# Shaping a minibinder against the twinfilin ADF-H domain

The binder covers a helical stretch of the target's surface, along with neighbouring strand and loop residues. The target is an ADF-H domain of twinfilin from Dictyostelium discoideum, and the binder is a helical miniprotein of 74 residues.

Target sequence: GISFPVDSDASTAVSNFINKKFNYIELSVNVDDEKIIFSSSSNIDIEAISSKISSTEPSFHFFRYSHQHEGENLDSIIYIYSCPDGSNGTKSAPVRKRMLFSSSKANVEQLVTSHNVKIDLKLEINSPSEISEESIINELH

Starting binder: MARRRRKLSPAERRRVIARVLRLARTPAGRERLLELLRRVYPEEAEDFTEEGLDIMLENPQDFEPEFADILDLD

Modelled complex:
């Protein structure tokens, strides 16, 4: 895929996610500079993910979901690519912006997988309303 | 007619994407897609190049509203 440079803050955010300092990070693309940049990081519950996802701007998210399934404690790594389409009455981003984010999906994924971390679920959505604990559990299991 | 921005059903989305991918199998179909995109979205015409179309066709779900709009005219 296209090999955009990665800003140092984005690399740091990935390391902090891998080392479990944070269970959630958001990455973006600076469309003018054509590079992968850091947006945010925090420790959140799964119920907060939908509110972290812009309804208007494309974005990339990694979340570590700690949960119990059939008696086992699991940490599932979830990668979400969001590309809002304006269907809920909000405006979608310009076509060029969506092109740059769409073409970066694989490279952003590789920032995490290059650390020998398996992504357990990849989701591509067009609206934050598509993300819930129920929808994630159904897709994982 | 005014452009439509309604949410398509999953089946409708699949049909739009399938039609676009079929058209894109030939150079004439790709040129037709570019012509329609530039006509319907003139403010973004500079992004509708062969390279831009290639990006759109690799992830057509991200551009389904544009594809749906132009297929209404085709």
């Amino acid at each position: 895929g296209i090999s955009f440079p990665v800003d140092s803050d984005a690399s740091t955010a990935v390391s902090n996610f891998i080392n479990k300092k944070f269970n959630y990070i958001e990455l973006s693309v600076n469309v003018d500079d054509e590079k992968i940049i850091f947006s945010s990081s925090s420790n959140i519950d799964i119920e907060a993910i939908s509110s972290k996802i812009s309804s208007t701007e494309p974005s990339f998210h990694f979340f570590r979901y700690s949960h119990q399934h059939e008696g086992e404690n699991l940490d599932s790594i979830i990668y979400i690519y969001s590309c809002p389409d304006g269907s809920n009455g909000t405006k979608s981003a310009p076509v060029r912006k969506r092109m740059l984010f769409s073409s970066s999906k694989a490279n952003v994924e590789q920032l995490v997988t290059s650390h020998n971390v398996k992504i357990d679920l990849k989701l591509e959505i067009n609206s934050p309303s598509e993300i819930s604990e129920e929808s994630i559990i159904n897709e994982l299991h | 007619m005014a452009r439509r921005r309604r949410k398509l059903s999953p089946a409708e989305r699949r049909r739009v994407i399938a039609r676009v991918l079929r058209l894109a199998r030939t150079p004439a179909g790709r040129e037709r897609l570019l012509e329609l995109l530039r006509r319907v979205y003139p403010e973004e015409a500079e992004d509708f190049t062969e390279e831009g179309l290639d990006i759109m066709l690799e992830n057509p779900q991200d551009f389904e509203p544009e594809f749906a709009d132009i297929l209404d005219l085709d």

All structures and binding effects here are model predictions, and experiments might show something different. Each round makes a swap in the reference, the best design so far.

## 1. N59Y

Binder loop residue N59 rests against target S102 and hydrogen-bonds to S102 and K105. Does N59Y favour or disfavour binding?

Result: It is predicted to do neither, and the reference stays. The tyrosine lies against target S102, S103 and K105, so broader contact may offset the lost hydrogen bonds.

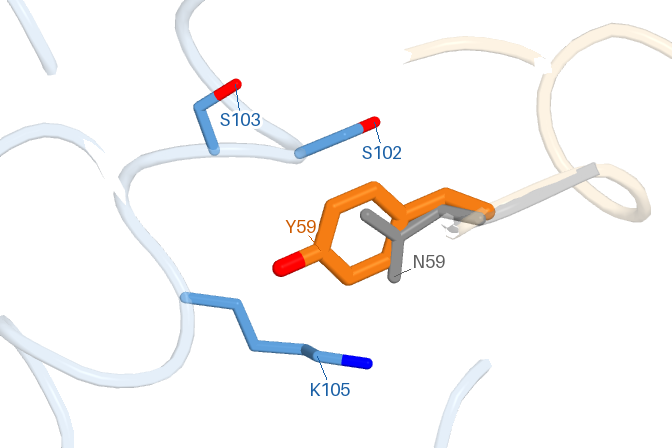
N59Y beside target S102, S103 and K105, with the old side chain gray, the new one orange and target residues blue. Dashes in these pictures mark polar contacts in a single prediction; the text follows the consensus of the predictions, so the two can differ.

## 2. G52I

G52, in binder helix 3, only grazes target M99. True or false: G52I makes this a weaker binder?

Result: True, predicted binding becomes far weaker, and glycine stays. The isoleucine presses against target M99, but binder M56 loses that contact, and binder N59 and D62 no longer nestle against target S102 and Y81, respectively. The added bulk probably crowds a closely fitted patch.

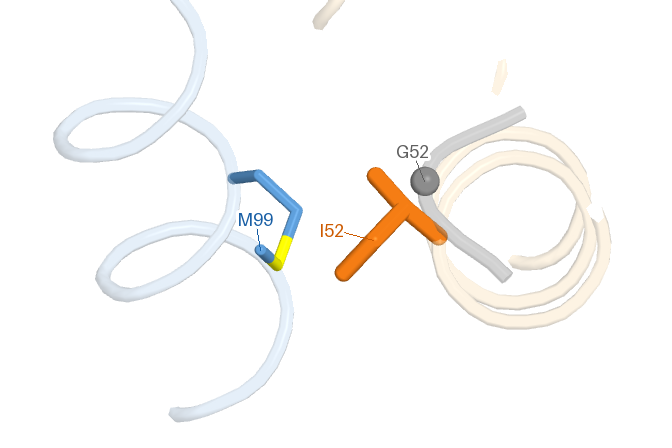
G52I beside target M99.

## 3. D62W

D62, in binder helix 4, hydrogen-bonds to target Y81 and S102, lies against Y81 and C83, and bonds through its backbone to target R98. How does D62W alter recognition of the target?

Result: Predicted recognition worsens, and the swap is dropped. Tryptophan touches target C83, R98 and M99 but keeps none of the hydrogen bonds. The binder shifts, and its F48 leaves target V95. This site seems to suit a small hydrogen-bond acceptor better than a large ring.

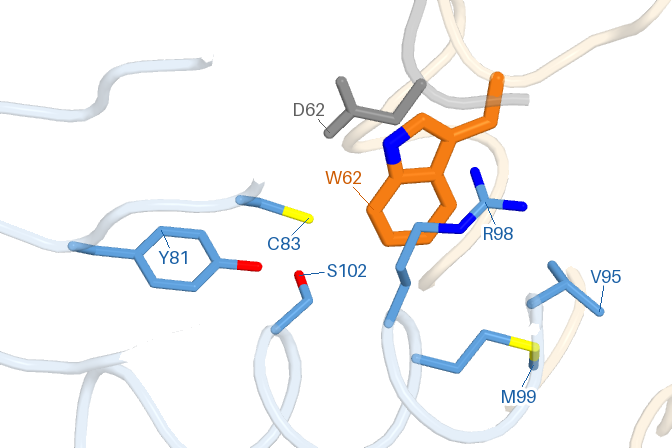
D62W with target Y81, C83, V95, R98, M99 and S102, the old binder overlaid on the new pose.

## 4. Q61R

Q61, in binder helix 4, hydrogen-bonds to target E124. Can you tell whether Q61R improves or worsens binding?

Result: It improves predicted binding and enters the reference. Arginine hydrogen-bonds to target N126 and the E124 backbone, and forms a salt bridge with target E130. A better fit along this polar edge may explain the gain, though that does not establish a need for positive charge.

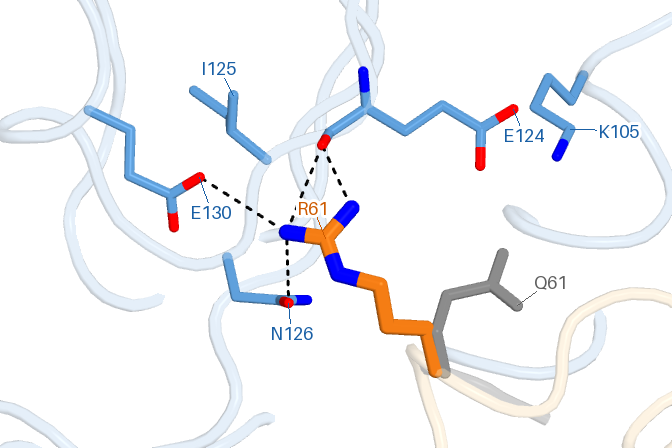
Q61R with target K105, E124, I125, N126 and E130.

## 5. N59Y

With R61 now nearby, binder N59 still hydrogen-bonds to target S102 and K105. Does N59Y disrupt association in this setting?

Result: Yes, predicted association is severely disrupted, and asparagine stays. The binder cannot be placed reliably, so contacts offer no explanation. The same swap is neutral alongside binder Q61, which suggests that tolerance for the ring depends on its neighbours.

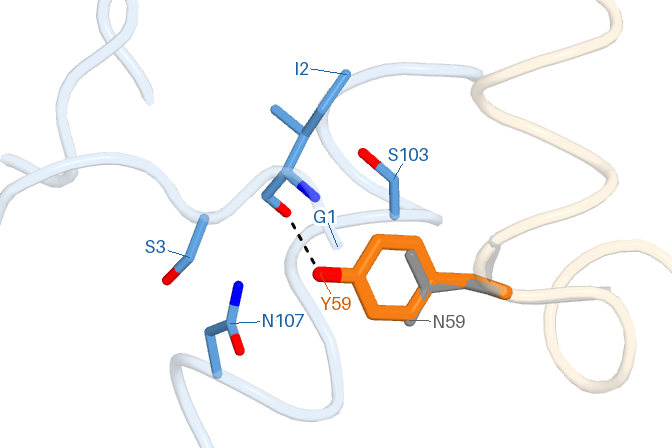
N59Y with target G1, I2, S3, S103 and N107, the old binder overlaid on the new pose.

## 6. E31R

E31, in binder helix 2, has no lasting contact with the target. Does E31R favour or disfavour binding?

Result: Neither, by prediction, so the reference stands. Arginine also finds no steady partner, probably the reason the charge reversal matters little. Elsewhere, binder R13 loses its bonds to target D85 and N126, while binder R4 meets target G89.

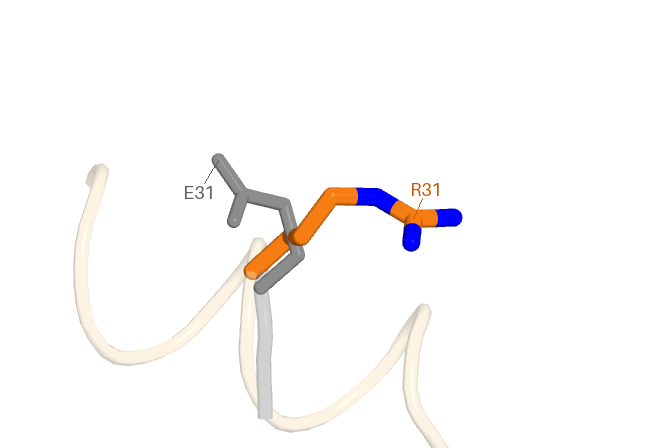
E31R, with no target residue near enough to draw.

## 7. R4N

R4, in the binder's opening loop, just brushes target G89. True or false: R4N weakens binding?

Result: False; predicted binding barely shifts, and R4 stays. Asparagine makes no persistent contact, and binder R13 trades its hydrogen bond to target N126 for one to S87. Position 4 appears to contribute little with either side chain.

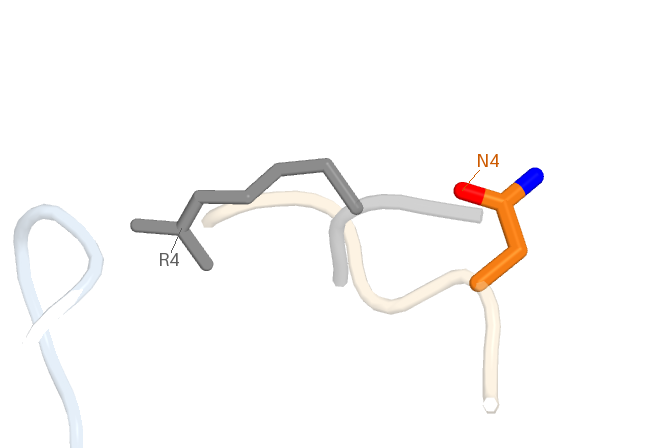
R4N, the old binder overlaid on the new pose, with no target residue near enough to draw.

## 8. R61E

Binder R61 pairs with target E130 and hydrogen-bonds to target N126 and the E124 backbone. How does R61E alter recognition?

Result: Predicted recognition is essentially unchanged, and R61 stays. Glutamate only skims target N126. However, the binder's opening loop gains contacts with target D85, G89 and K91, and binder E64 no longer sits close to the like-charged D85. These changes may compensate for the lost bonds.

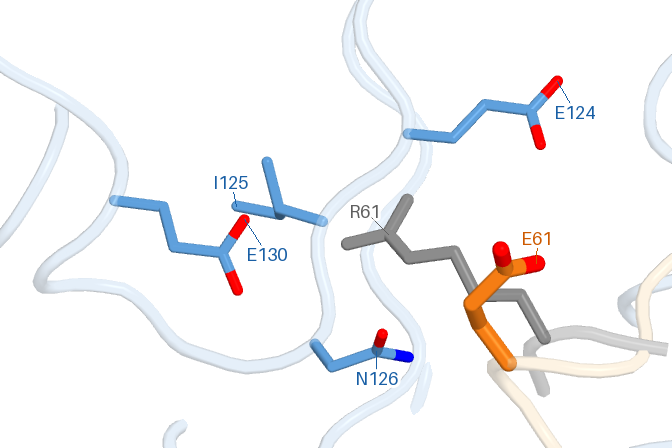
R61E with target E124, I125, N126 and E130.

## 9. N59H

Binder N59 sits against target S102, hydrogen-bonding to it and to K105. Can you tell whether N59H improves or worsens binding?

Result: Neither; the prediction looks neutral, and the reference holds. Histidine still touches target S102 and hydrogen-bonds to its backbone and to K105. Its polar ring seems able to do much the same job as the amide.

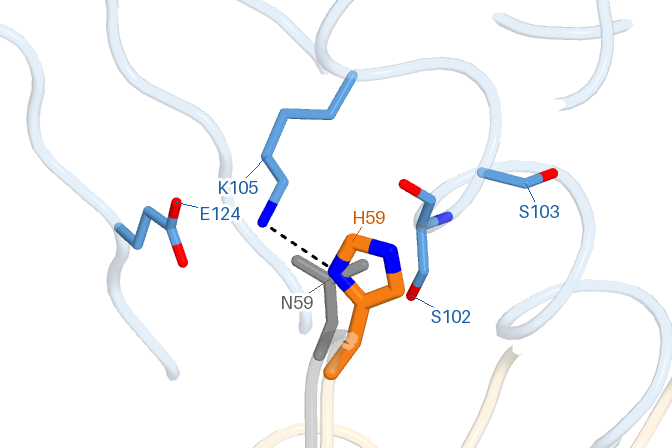
N59H with target S102, S103, K105 and E124.

## 10. E64I

E64, in binder helix 4, lies near target D85, which is also negatively charged. Does E64I disrupt association?

Result: No, association is predicted to be promoted, and E64I joins Q61R in the reference. Isoleucine makes no steady contact with the target, so the likely benefit is relief of repulsion between the acids. A swap can evidently help without adding a contact.

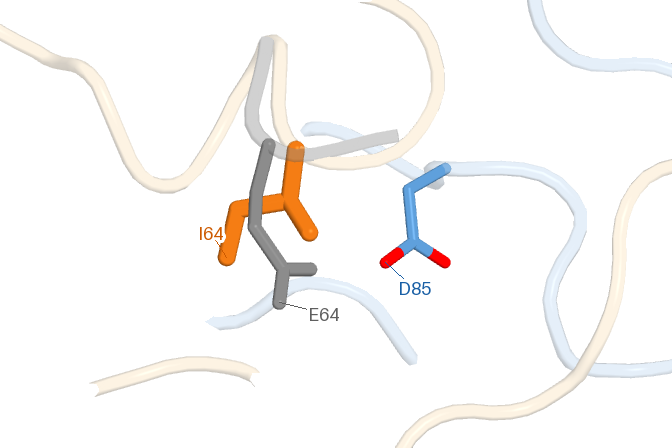
E64I beside target D85.

## 11. R5Y

Binder loop residue R5 sits near another positive side chain, target R98. Does R5Y favour or disfavour binding?

Result: It is computed to do neither, and R5 stays. Tyrosine leans on target T90 and K91 and hydrogen-bonds to the K91 backbone. Meanwhile, binder R3 approaches target R98, and binder E44 loses its bond to the backbone of target V95. The repulsion may simply have moved, with gains and losses cancelling.

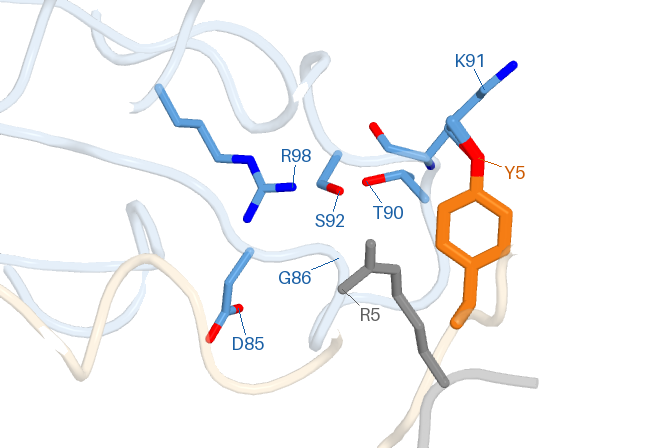
R5Y with target D85, G86, T90, K91, S92 and R98.

## 12. R61E

In the reference carrying I64, binder R61 rests on target E124, bonds to its backbone and to N126, and pairs with E130. True or false: R61E weakens this binder?

Result: True, predicted binding weakens, and the swap is dropped. Glutamate hardly reaches target N126, and binder R13 loses its salt bridge to target D85, although binder R4 gains hydrogen bonds. An acid may sit poorly near target E124 and E130. In round 8, easing the repulsion at binder E64 may have masked that cost.

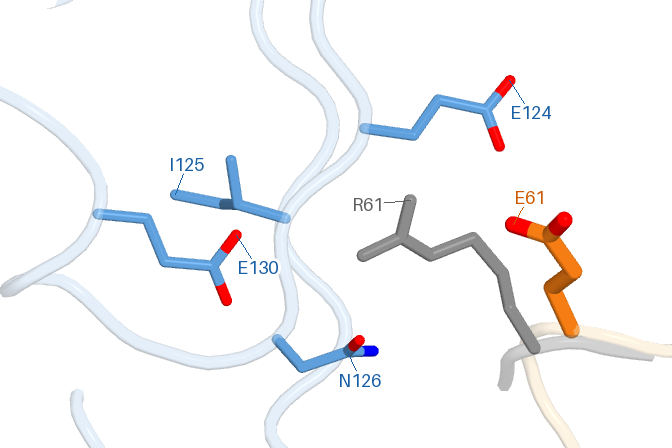
R61E beside target E124, I125, N126 and E130.

## 13. R61G

Binder R61 still reaches from helix 4 to target E124, N126 and E130. How does R61G alter recognition?

Result: Predicted recognition improves slightly, and G61 enters the reference. Glycine makes only glancing contact with target D85 and N126, so the contacts do not explain the gain. Arginine's salt bridge appears dispensable here, perhaps because ordering a long, charged side chain and displacing its water costs as much as the bonds return.

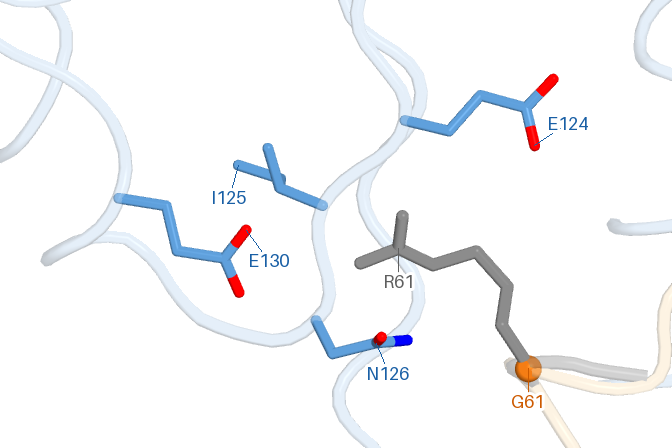
R61G with target E124, I125, N126 and E130.

## 14. G61N

Binder G61 has only faint contact with target D85 and N126. Can you tell whether G61N improves or worsens binding?

Result: It improves predicted binding slightly, and N61 is carried forward. The new residue hydrogen-bonds through its own backbone to target N126. Asparagine is less flexible than glycine and may help hold that backbone in place.

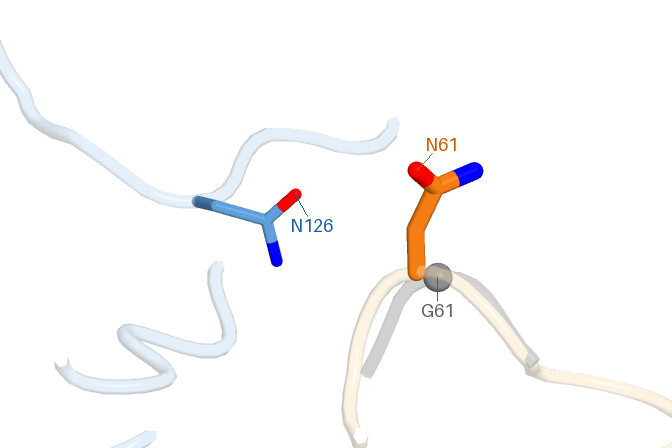
G61N beside target N126.

## 15. I55L

I55, in binder helix 3, fits against target M99 and S103. Does I55L disrupt association?

Result: Yes, predicted association suffers, and isoleucine stays. Leucine keeps target M99 but exchanges S103 for target I2. Binder F48 also loses contact with M99, and binder D62 loses a hydrogen bond to target N126. These side chains are the same size, so the position of the branch probably matters to the fit.

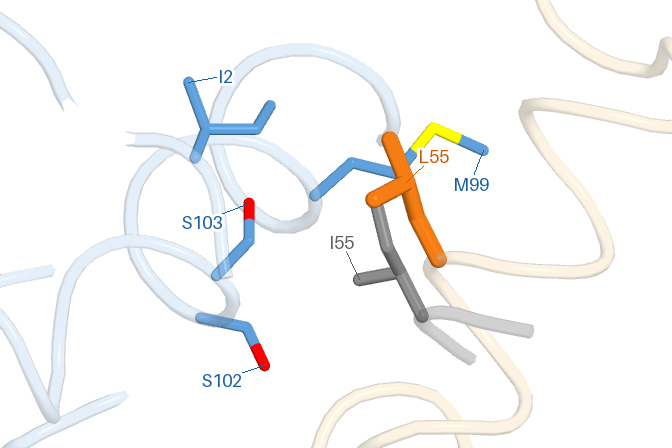
I55L with target I2, M99, S102 and S103.

## 16. R6T

R6, in the binder's opening loop, lightly brushes target S87. Does R6T favour or disfavour binding?

Result: It is predicted to do neither, and the reference stays. Threonine's backbone hydrogen-bonds to that of target G86, and binder R3 gains contacts with target A93, P94 and V95. Binder D62 loses its close fit against target Y81 and its bond to S102, which may cancel those gains.

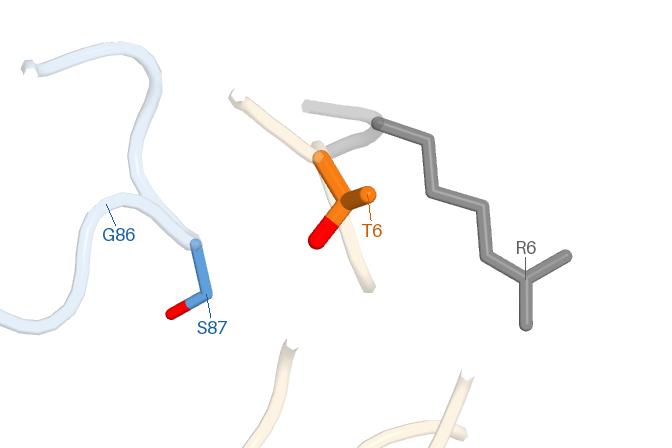
R6T with target G86 and S87.

## Which design comes out best?

The design from round 14, Q61N+E64I relative to the start, is the best overall. Its predicted binding is far better than the starting binder's, and its interface is modelled with confidence.

Final binder: MARRRRKLSPAERRRVIARVLRLARTPAGRERLLELLRRVYPEEAEDFTEEGLDIMLENPNDFIPEFADILDLD

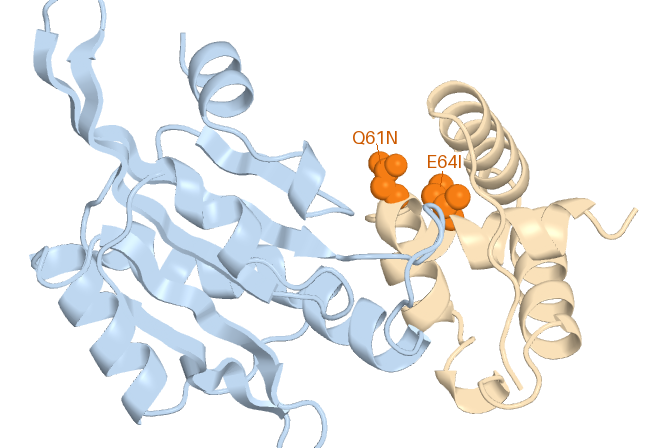
The final complex, with the target pale blue, the binder pale orange and the side chains of Q61N+E64I as orange spheres.

## What does this target want from a binder?

The predictions favour a closely fitted nonpolar cover over target V95 and M99. Binder F48, I55, M56 and F63 surround M99, and F48 also meets V95. Shape appears to matter here: isoleucine is preferred to leucine at binder position 55, and glycine is strongly preferred to isoleucine at 52.

Polar contacts border this patch. Binder D62 hydrogen-bonds to target Y81, S102 and N126, and this small acid fares better than tryptophan. Binder R13 and E66 form salt bridges with target D85 and R98, respectively, though no swap tests them. Binder position 59 accepts asparagine or histidine, both of which bond to target K105, while tyrosine is risky. At binder position 61, a compact, neutral residue does best, with asparagine slightly ahead of glycine.

The predictions also favour avoiding an acid at binder position 64, beside target D85, and, with that acid gone, at 61. The swaps at binder positions 4, 5, 6 and 31 rearrange contacts without appreciably changing predicted binding.